# Nanobody swaps against a Klebsiella oxytoca NUMOD4 protein

The surface this nanobody covers on its target, a NUMOD4 domain-containing protein from Klebsiella oxytoca, is a hydrophobic patch formed by a strand near the N-terminus and neighbouring helical segments. Acidic side chains and a proline-containing loop border it. All structures and binding effects described here are predictions from computation, and none has been measured.

Target sequence: MTDEIWLEIEGFEGRYEISNFGRVRSVGRFVNMMRRNGIIGKKWKKEKILKTHTWGAPYPGIVLLSDDMKRHRKAIHQLVAKAFLPNPMGYLIVDHIDSNSHNARVDNLRWCTAGQNIEFAYQSGNRKLGKEHHFAKLPRNESGFCQKE

Starting nanobody: EVQLVESGGGLVQPGGSLRLSCAASGVTASNGLMGWFRQAPGKGREFVATHKDQGYGVRTNYADSVKGRFTISRDNAGNSVYLQMNSLRAEDTAVYYCLFFQRDPSDPGKVYSYWGQGTQVTVSS

Structure prediction before any mutation:
Amino acid sequence: MTDEIWLEIEGFEGRYEISNFGRVRSVGRFVNMMRRNGIIGKKWKKEKILKTHTWGAPYPGIVLLSDDMKRHRKAIHQLVAKAFLPNPMGYLIVDHIDSNSHNARVDNLRWCTAGQNIEFAYQSGNRKLGKEHHFAKLPRNESGFCQKE
Amino acid sequence: EVQLVESGGGLVQPGGSLRLSCAASGVTASNGLMGWFRQAPGKGREFVATHKDQGYGVRTNYADSVKGRFTISRDNAGNSVYLQMNSLRAEDTAVYYCLFFQRDPSDPGKVYSYWGQGTQVTVSS
Repeated sequence: MTDEIWLEIEGFEGRYEISNFGRVRSVGRFVNMMRRNGIIGKKWKKEKILKTHTWGAPYPGIVLLSDDMKRHRKAIHQLVAKAFLPNPMGYLIVDHIDSNSHNARVDNLRWCTAGQNIEFAYQSGNRKLGKEHHFAKLPRNESGFCQKE
Repeated sequence: EVQLVESGGGLVQPGGSLRLSCAASGVTASNGLMGWFRQAPGKGREFVATHKDQGYGVRTNYADSVKGRFTISRDNAGNSVYLQMNSLRAEDTAVYYCLFFQRDPSDPGKVYSYWGQGTQVTVSS
């Protein structure tokens, strides 16, 4: 049995964390507050478990705000796998072992190579610089097929 | 059997440095995540830093409150993890826990988490 463990979400450090149970929280932290006497004090901003939504997708997601106030839609199972599961082979797909796409617990997730559509989706959100903006071939001819049944 | 032993805690003045060590035994560590968490009195256990293989390299992540001051590293065998803590502040005072998180290589549906017993860090002011 594993306790709930909270890790930082890359790119959202100090604002959001993801758990091995597939929950997202805003981080508890002190924030500066101007007091009525003009002295700057600190107020504790309490952590909060955030709601997830599907928005028509087969799996739960969430919108996170970056420091520049941009909105970033994230799939919960992707956040869990990226935070908790090493991915030395650089696989792009996160598979649900029990085939229940609402079960984003880490023990139900694995990295895999199925499907070419992930390569396109991966590149749609990136920033390639100048002449370096070209698709590198991912190693897709290796073993390690994920179970699809 | 996995065991994690932390060391390197102690009392230090503000602005000082400490290096924490965590030795894991009973593991084949090649694909495990290792990291550090801390717990101050009256608070929950909070993330500090992690070290894991990701893609074609090592990924380290840090809590925002420690970025630029703390550095996580791991030995070549992957059985020990270290936390170099510089420019220490009173708010860094806590019990620091080492975490090892591993997917069972023979059963991908099983994951294990192991914690050390903790080492006290006190930054006196």

Numbering runs sequentially along each chain and follows no antibody scheme. At the start, binder Phe37, Leu99, Phe101 and Trp115 gather around target Ile5, while binder Phe37 and Phe47 cover target Leu7. Binder Leu33 and Phe101 meet target Phe84. The CDR2 backbone hydrogen-bonds to target Asn87, and binder Arg59 forms a salt bridge with target Glu10.

Every swap is in the binder. Each mutant is made from, and compared with, the parent sequence, meaning the best design up to that point.

## Gln54Gly and Val111Ile

Gln54Gly in CDR2 with Val111Ile in CDR3 gives a large predicted loss. In the parent sequence, Gln54 grazes target Lys82 and the loop around target Pro86, while Val111 rests on target Asp107. The mutant cannot be placed reliably on the target, so its contacts offer no explanation. Neither swap is kept.

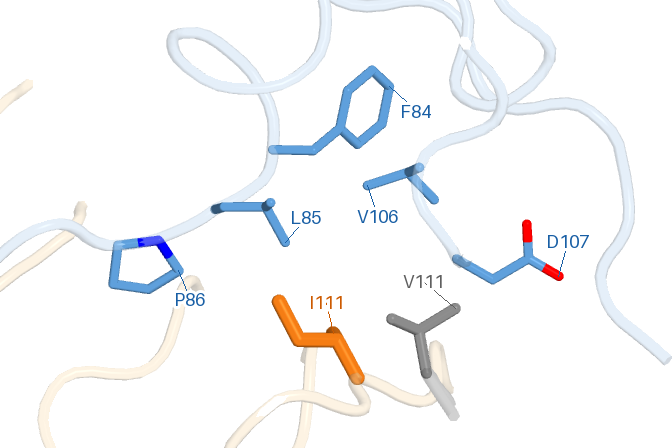
Val111Ile near target Phe84, Val106 and Asp107, with the old side chain in gray, the new one in orange and target residues in blue. Here and below, any dashes link polar atoms that lie close in one sampled model; the text goes by what most predictions agree on, which may be fewer bonds.

## Gly55Ala

With Gly55Ala in CDR2, predicted affinity rises. Gly55 makes a backbone hydrogen bond to target Asn87, whereas alanine only brushes target Pro86, Asn87 and Pro88. The nanobody shifts, and its Asp53 also loses a backbone bond to target Asn87. In exchange, binder Thr50 hydrogen-bonds to target Glu8, binder Lys52 to the backbone of target Ala83, and binder Tyr56 settles against target Leu85.

Alanine restricts the backbone more than glycine, so the benefit may come from how the loop sits. The swap is carried forward.

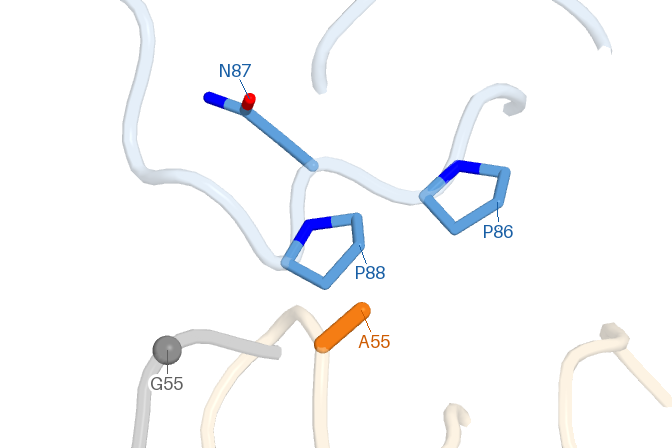
Gly55Ala beside target Pro86, Asn87 and Pro88.

## Tyr56Trp and Ser113Thr

Pairing Tyr56Trp in CDR2 with Ser113Thr in CDR3 is expected to hurt. Tryptophan keeps the tyrosine's contacts with target Leu85 and Pro86 and extends to target Phe84. Threonine lies against target Ile5, which serine only skims, and binder Lys52 gains a hydrogen bond to the backbone of target Lys82. These added contacts do not explain the loss. The parent sequence stands.

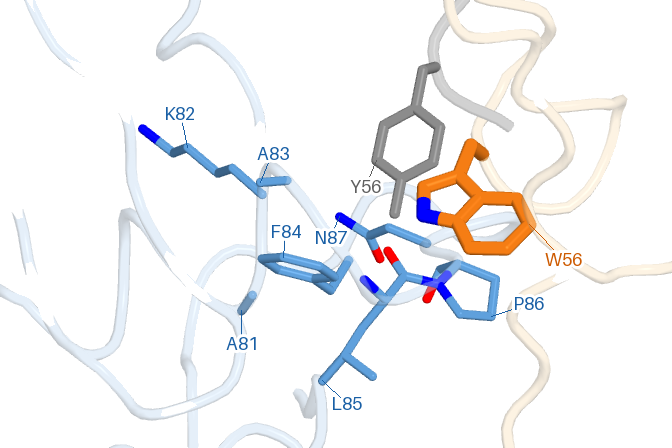
Tyr56Trp with the target stretch from Ala81 to Asn87.

## Val111Ile

On its own, Val111Ile makes predicted affinity fall sharply. Valine sits against target Val106 and Asp107, and with isoleucine no dependable binding arrangement emerges. The extra carbon may be hard to accommodate in this particular parent sequence, though no contact confirms that. Valine stays.

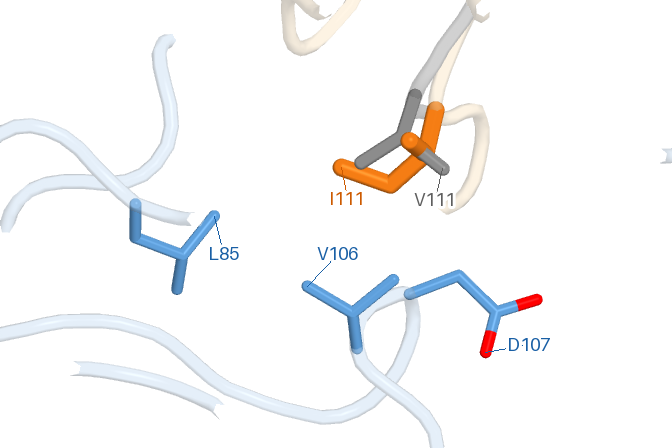
Val111Ile next to target Leu85, Val106 and Asp107.

## Phe101Trp and Asp104Ser

The CDR3 mutant carrying Phe101Trp and Asp104Ser is far inferior by the score. Phe101 nestles against target Phe84 and Val106, while Asp104 has no lasting contact. The mutant's position on the target is uncertain. A larger ring could crowd the hydrophobic patch, but the effects of the two swaps cannot be separated. Both are dropped.

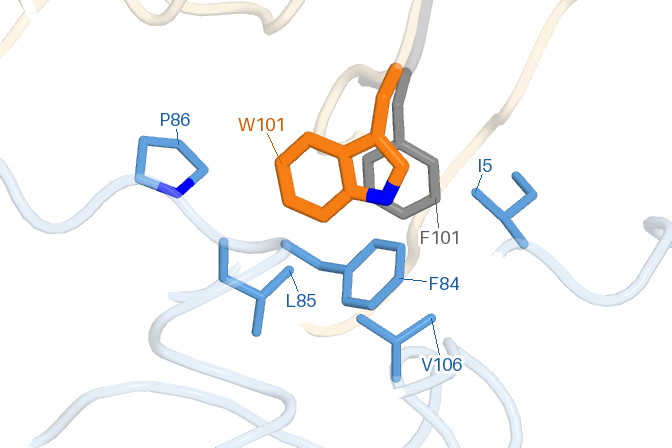
Phe101Trp among target Ile5, Phe84 and Val106.

## Ala29Leu, Asp53Arg and Val111Ile

Together, Ala29Leu, Asp53Arg and Val111Ile bring a predicted gain. Position 29, in CDR1, has no steady contact before or after. Asp53 has none either, but arginine there lies against target Pro88 and restores the backbone bond to target Asn87. Ile111 meets target Val106 and Asp107, as valine does.

The pose shifts, bringing binder Leu33 onto target Phe84. Binder Thr50 trades its bond to target Glu8 for contact with target Leu7, binder Lys52 moves its bond from the backbone of target Ala83 to that of target Lys82, and binder Tyr56 leaves target Leu85. This repositioning may be why isoleucine is now tolerated. No single swap can take the credit, and all three enter the parent sequence.

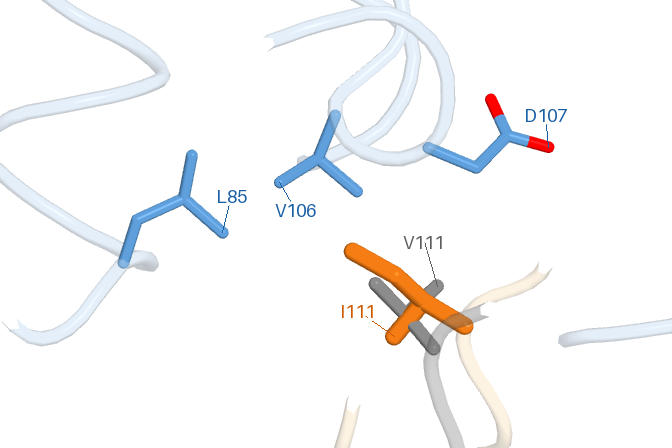
Val111Ile facing target Leu85, Val106 and Asp107.

## Gly109Glu

Gly109Glu in CDR3 produces a predicted loss. Both residues make only glancing contact with target Asp107. Binder Gln54 and Arg103 gain hydrogen bonds to the target backbone at Asn87 and Val106, respectively. Placing one carboxylate near another, or giving up glycine's flexibility, may outweigh those bonds. Glycine is retained.

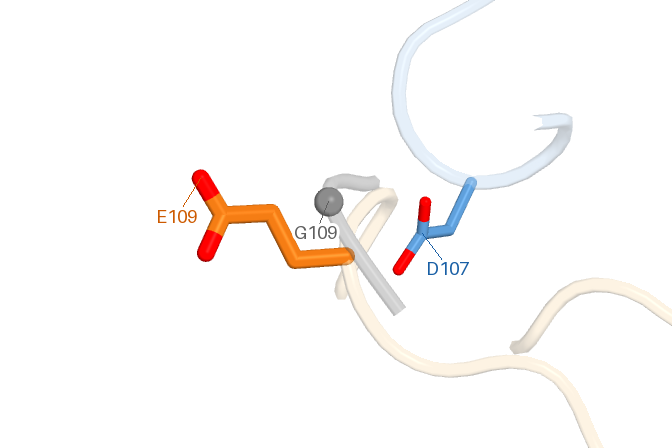
Gly109Glu and target Asp107.

## Arg103Phe and Ser113Glu

Arg103Phe with Ser113Glu, both in CDR3, is expected to hurt badly. Arg103 hydrogen-bonds to the target backbone at Asp107 and Leu109, which a phenyl ring cannot do. Ser113 lightly touches target Thr2 and Ile5, so glutamate would bring charge close to a hydrophobic side chain. Either could matter, but there is no trustworthy model of the mutant complex to check against. Neither is adopted.

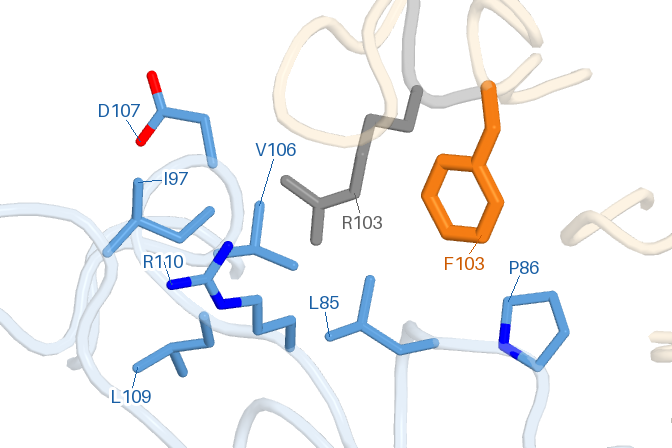
Arg103Phe near target Val106, Asp107, Leu109 and Arg110.

## Asn31Ser and Phe101Trp

Combining Asn31Ser with Phe101Trp leads to a large predicted loss. Asn31, in CDR1, just reaches target Pro86, whereas Phe101 contacts target Ile5, Phe84 and Val106. The mutant finds no well-defined placement. Tryptophan has now fared poorly with different partner swaps, which suggests a size limit at position 101 without proving one. The parent sequence is unchanged.

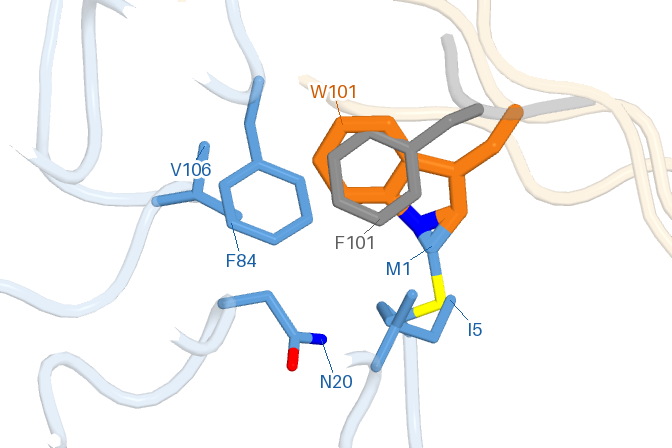
Phe101Trp with target Ile5, Asn20, Phe84 and Val106.

## Leu33Ile, Thr50Ile and Ile111Leu

When Leu33Ile, Thr50Ile and Ile111Leu are combined, predicted affinity falls steeply. In the parent sequence, Leu33 meets target Phe84, Thr50 meets target Leu7, and Ile111 meets target Val106 and Asp107. The mutant's contacts cannot be assigned with confidence. All the new side chains are hydrophobic, so that property alone seems insufficient on this patch. The set is discarded.

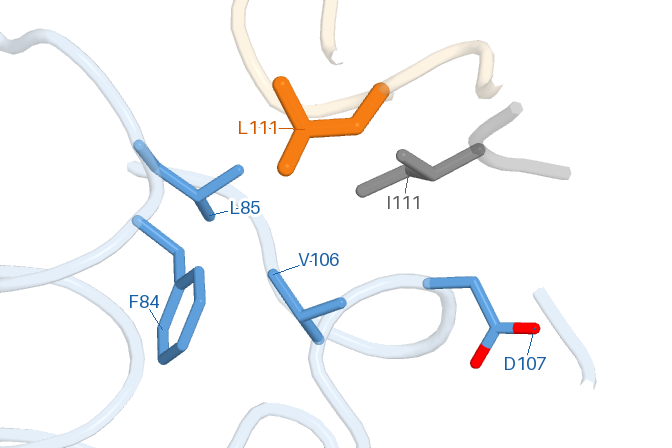
Ile111Leu beside target Phe84, Leu85, Val106 and Asp107.

## Tyr56Gly and Ser106Asn

The mutant with Tyr56Gly in CDR2 and Ser106Asn in CDR3 is superior by the score. Neither position holds a steady contact with the target before or after, so direct interactions do not account for the result. An effect on loop shape is possible. Both swaps are carried forward.

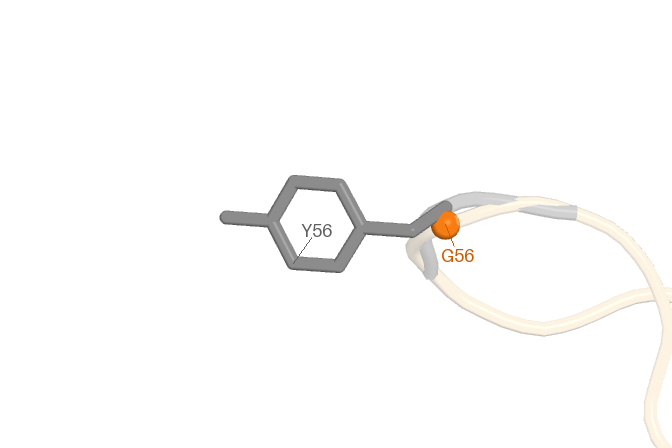
Tyr56Gly, with no target residue near enough to be drawn.

## Thr50Ile

Thr50Ile alone, in CDR2, causes a large predicted loss. Isoleucine lies against target Leu7 just as threonine does, but other contacts disappear. Binder Lys52 comes off target Leu85, and target Glu13 loses both its contact with binder Asp64 and its salt bridge with binder Lys67.

Extra bulk or the missing hydroxyl may disturb how this face of the nanobody sits. The same swap could have contributed to the loss seen alongside Leu33Ile and Ile111Leu. Threonine remains.

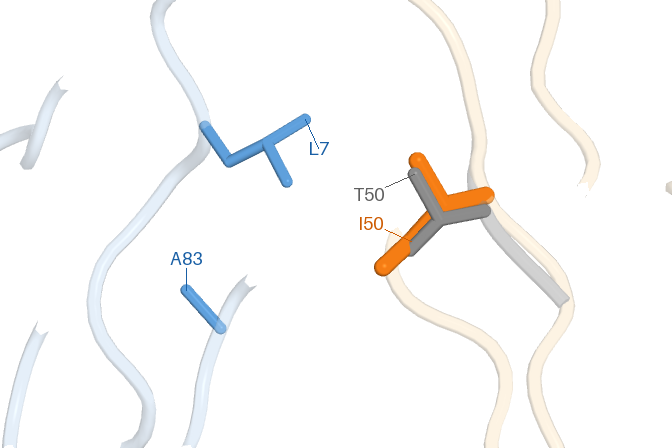
Thr50Ile near target Leu7 and Ala83.

## Asn31Asp, Arg53Tyr and Ala55Pro

Asn31Asp, Arg53Tyr and Ala55Pro together are expected to hurt considerably. Position 31 stays in marginal contact, and Tyr53 preserves the backbone bond to target Asn87. Ala55 also bonds to that backbone in the current parent sequence. Proline, which has no amide hydrogen to donate, instead leans on target Pro88 and Gly90.

Binder Asp64 loses a backbone hydrogen bond to target Glu8, and their negative charges end up close together. Binder Lys52 leaves target Leu85 and binder Ile111 loses a backbone bond to target Thr2, although binder Arg59 gains packing against target Glu10. Lost bonds and repulsion are plausible causes, but cannot be traced to one swap. None is kept.

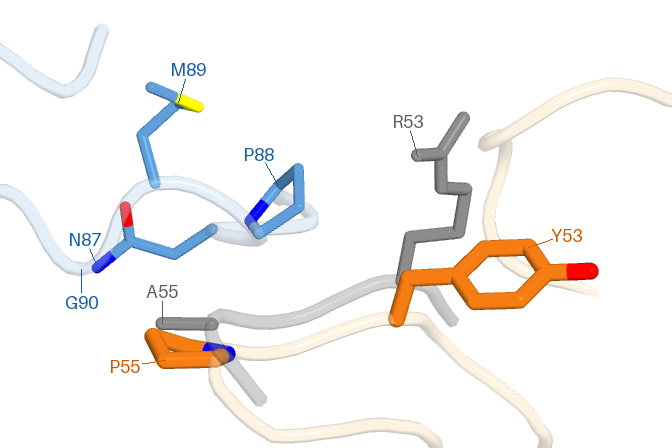
Ala55Pro and Arg53Tyr along target Asn87, Pro88, Met89 and Gly90.

## Gln54Glu and Asp107Asn

With Gln54Glu in CDR2 and Asp107Asn in CDR3, predicted affinity rises. Glutamate, like glutamine, only skims target Asn87 and Pro88, and binder position 107 has no persistent contact in either form. The pair moves a negative charge between loops with little change in shape, and the contacts leave the gain unexplained. Both swaps join the parent sequence.

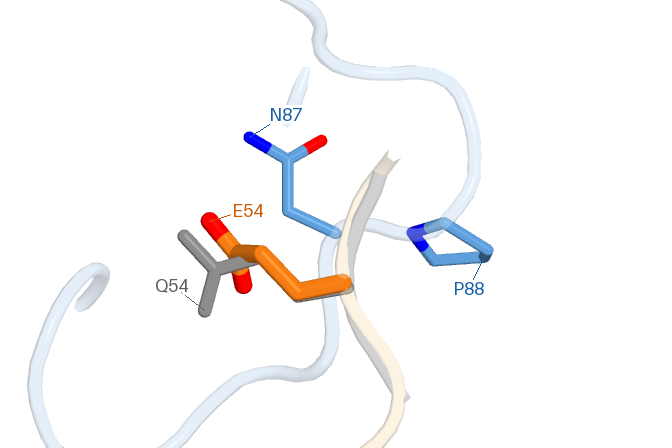
Gln54Glu next to target Asn87 and Pro88.

## Phe101Gln

The Phe101Gln mutant is far inferior by the score. Phenylalanine spans target Ile5, Phe84 and Val106, whereas glutamine hydrogen-bonds to the backbone of target Trp6 with the nanobody in a different pose. A polar amide probably cannot replace the ring's hydrophobic packing. Taken with the tryptophan mutants, this suggests that the site favors both the size and the nonpolar character of phenylalanine, which stays.

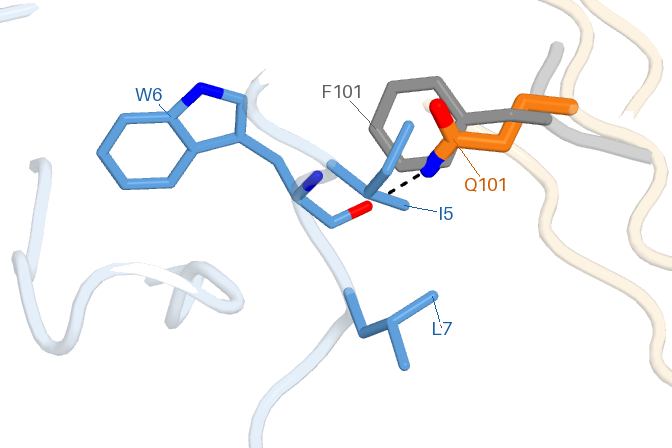
Phe101Gln beside target Ile5, Trp6 and Leu7.

## Ser113Phe

Ser113Phe yields a predicted loss. Serine scarcely reaches target Ile5, while the ring covers target Thr2, Ile5 and Asn20. Binder Arg59 and Phe101 also gain packing against target Glu10 and Leu85, respectively. However, binder Asp64 pulls away from target Glu13 and Gly14, and binder Lys67 no longer lies against target Glu13. The new contacts may come at the expense of more useful framework ones. Serine is retained.

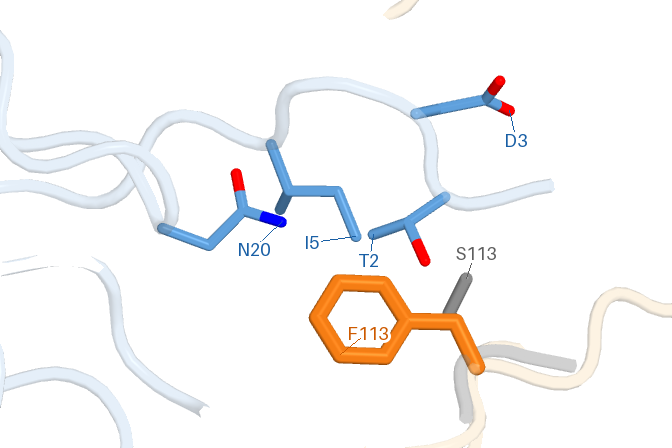
Ser113Phe among target Thr2, Asp3, Ile5 and Asn20.

## Gly32Lys

After Gly32Lys in CDR1, predicted affinity falls a long way. Glycine makes faint contact with target Pro86, and the lysine mutant has no reliably modelled binding mode. There may be too little room for a long, charged side chain, or the loop may need glycine's backbone freedom. The swap is dropped.

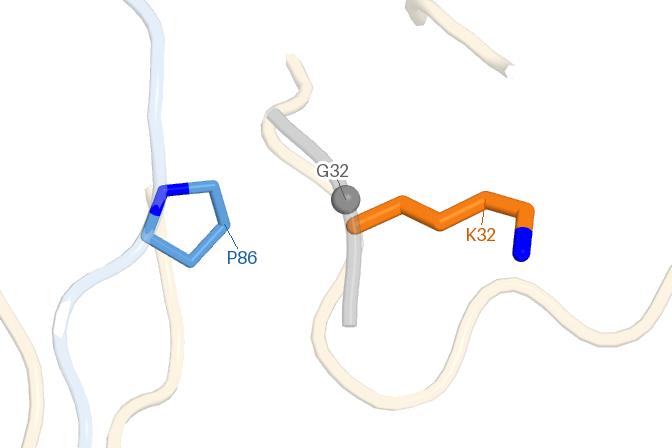
Gly32Lys and target Pro86.

## Glu54Tyr and Tyr112Gly

Glu54Tyr in CDR2 with Tyr112Gly in CDR3 is expected to hurt greatly. Tyr54 lies against target Asn87, which glutamate only grazes, and position 112 has no steady contact either way. Binder Asp64 loses its hold on target Glu13 and Gly14. Removing Tyr112 might deprive CDR3 of internal support, but this mutant does not isolate that effect. The parent sequence stands.

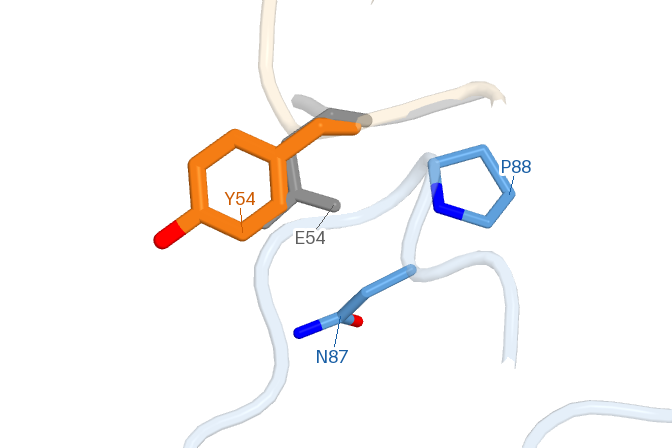
Glu54Tyr near target Asn87 and Pro88.

## The combined swaps

The best design is the one reached with Gln54Glu and Asp107Asn, and it represents a large predicted gain over the start. In all, it carries Ala29Leu, Asp53Arg, Gln54Glu, Gly55Ala, Tyr56Gly, Ser106Asn, Asp107Asn and Val111Ile. Its interface is modelled with confidence.

Final sequence: EVQLVESGGGLVQPGGSLRLSCAASGVTLSNGLMGWFRQAPGKGREFVATHKREAGGVRTNYADSVKGRFTISRDNAGNSVYLQMNSLRAEDTAVYYCLFFQRDPNNPGKIYSYWGQGTQVTVSS

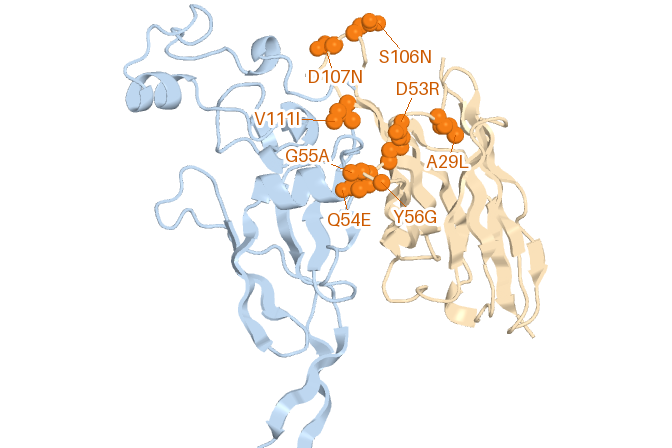
The whole final complex, with the target in pale blue, the binder in pale orange and side chains that differ from the start as orange spheres.

## What the predictions favor on this target

The predictions favor a closely fitted hydrophobic centre. Binder Phe101 bridges target Ile5, Phe84 and Val106, supported by binder Leu33, Phe37, Leu99 and Trp115. Binder Phe47 and Thr50 cover target Leu7, with threonine strongly preferred to isoleucine. Binder position 111 suits a branched hydrophobic residue, though isoleucine is favored only in the company of other swaps.

Around that centre, the favored design makes polar contacts. The backbones of binder Arg53 and Ala55 bond to target Asn87, while binder Lys52 and Arg103 bond to the target backbone at Lys82 and Leu109. Binder Arg59 and Lys67 supply positive charge for target Glu10 and Glu13, and binder Asp64 sits against target Glu13 and Gly14.

The predictions argue against replacing binder Phe101, or putting lysine at binder position 32, glutamate at 109 or phenylalanine at 113. Proline at 55 and removal of Arg103 also look unfavorable, although both appear only in combinations. Larger side chains that add local contact are best avoided when they loosen the framework's modelled hold on the target's acidic edge.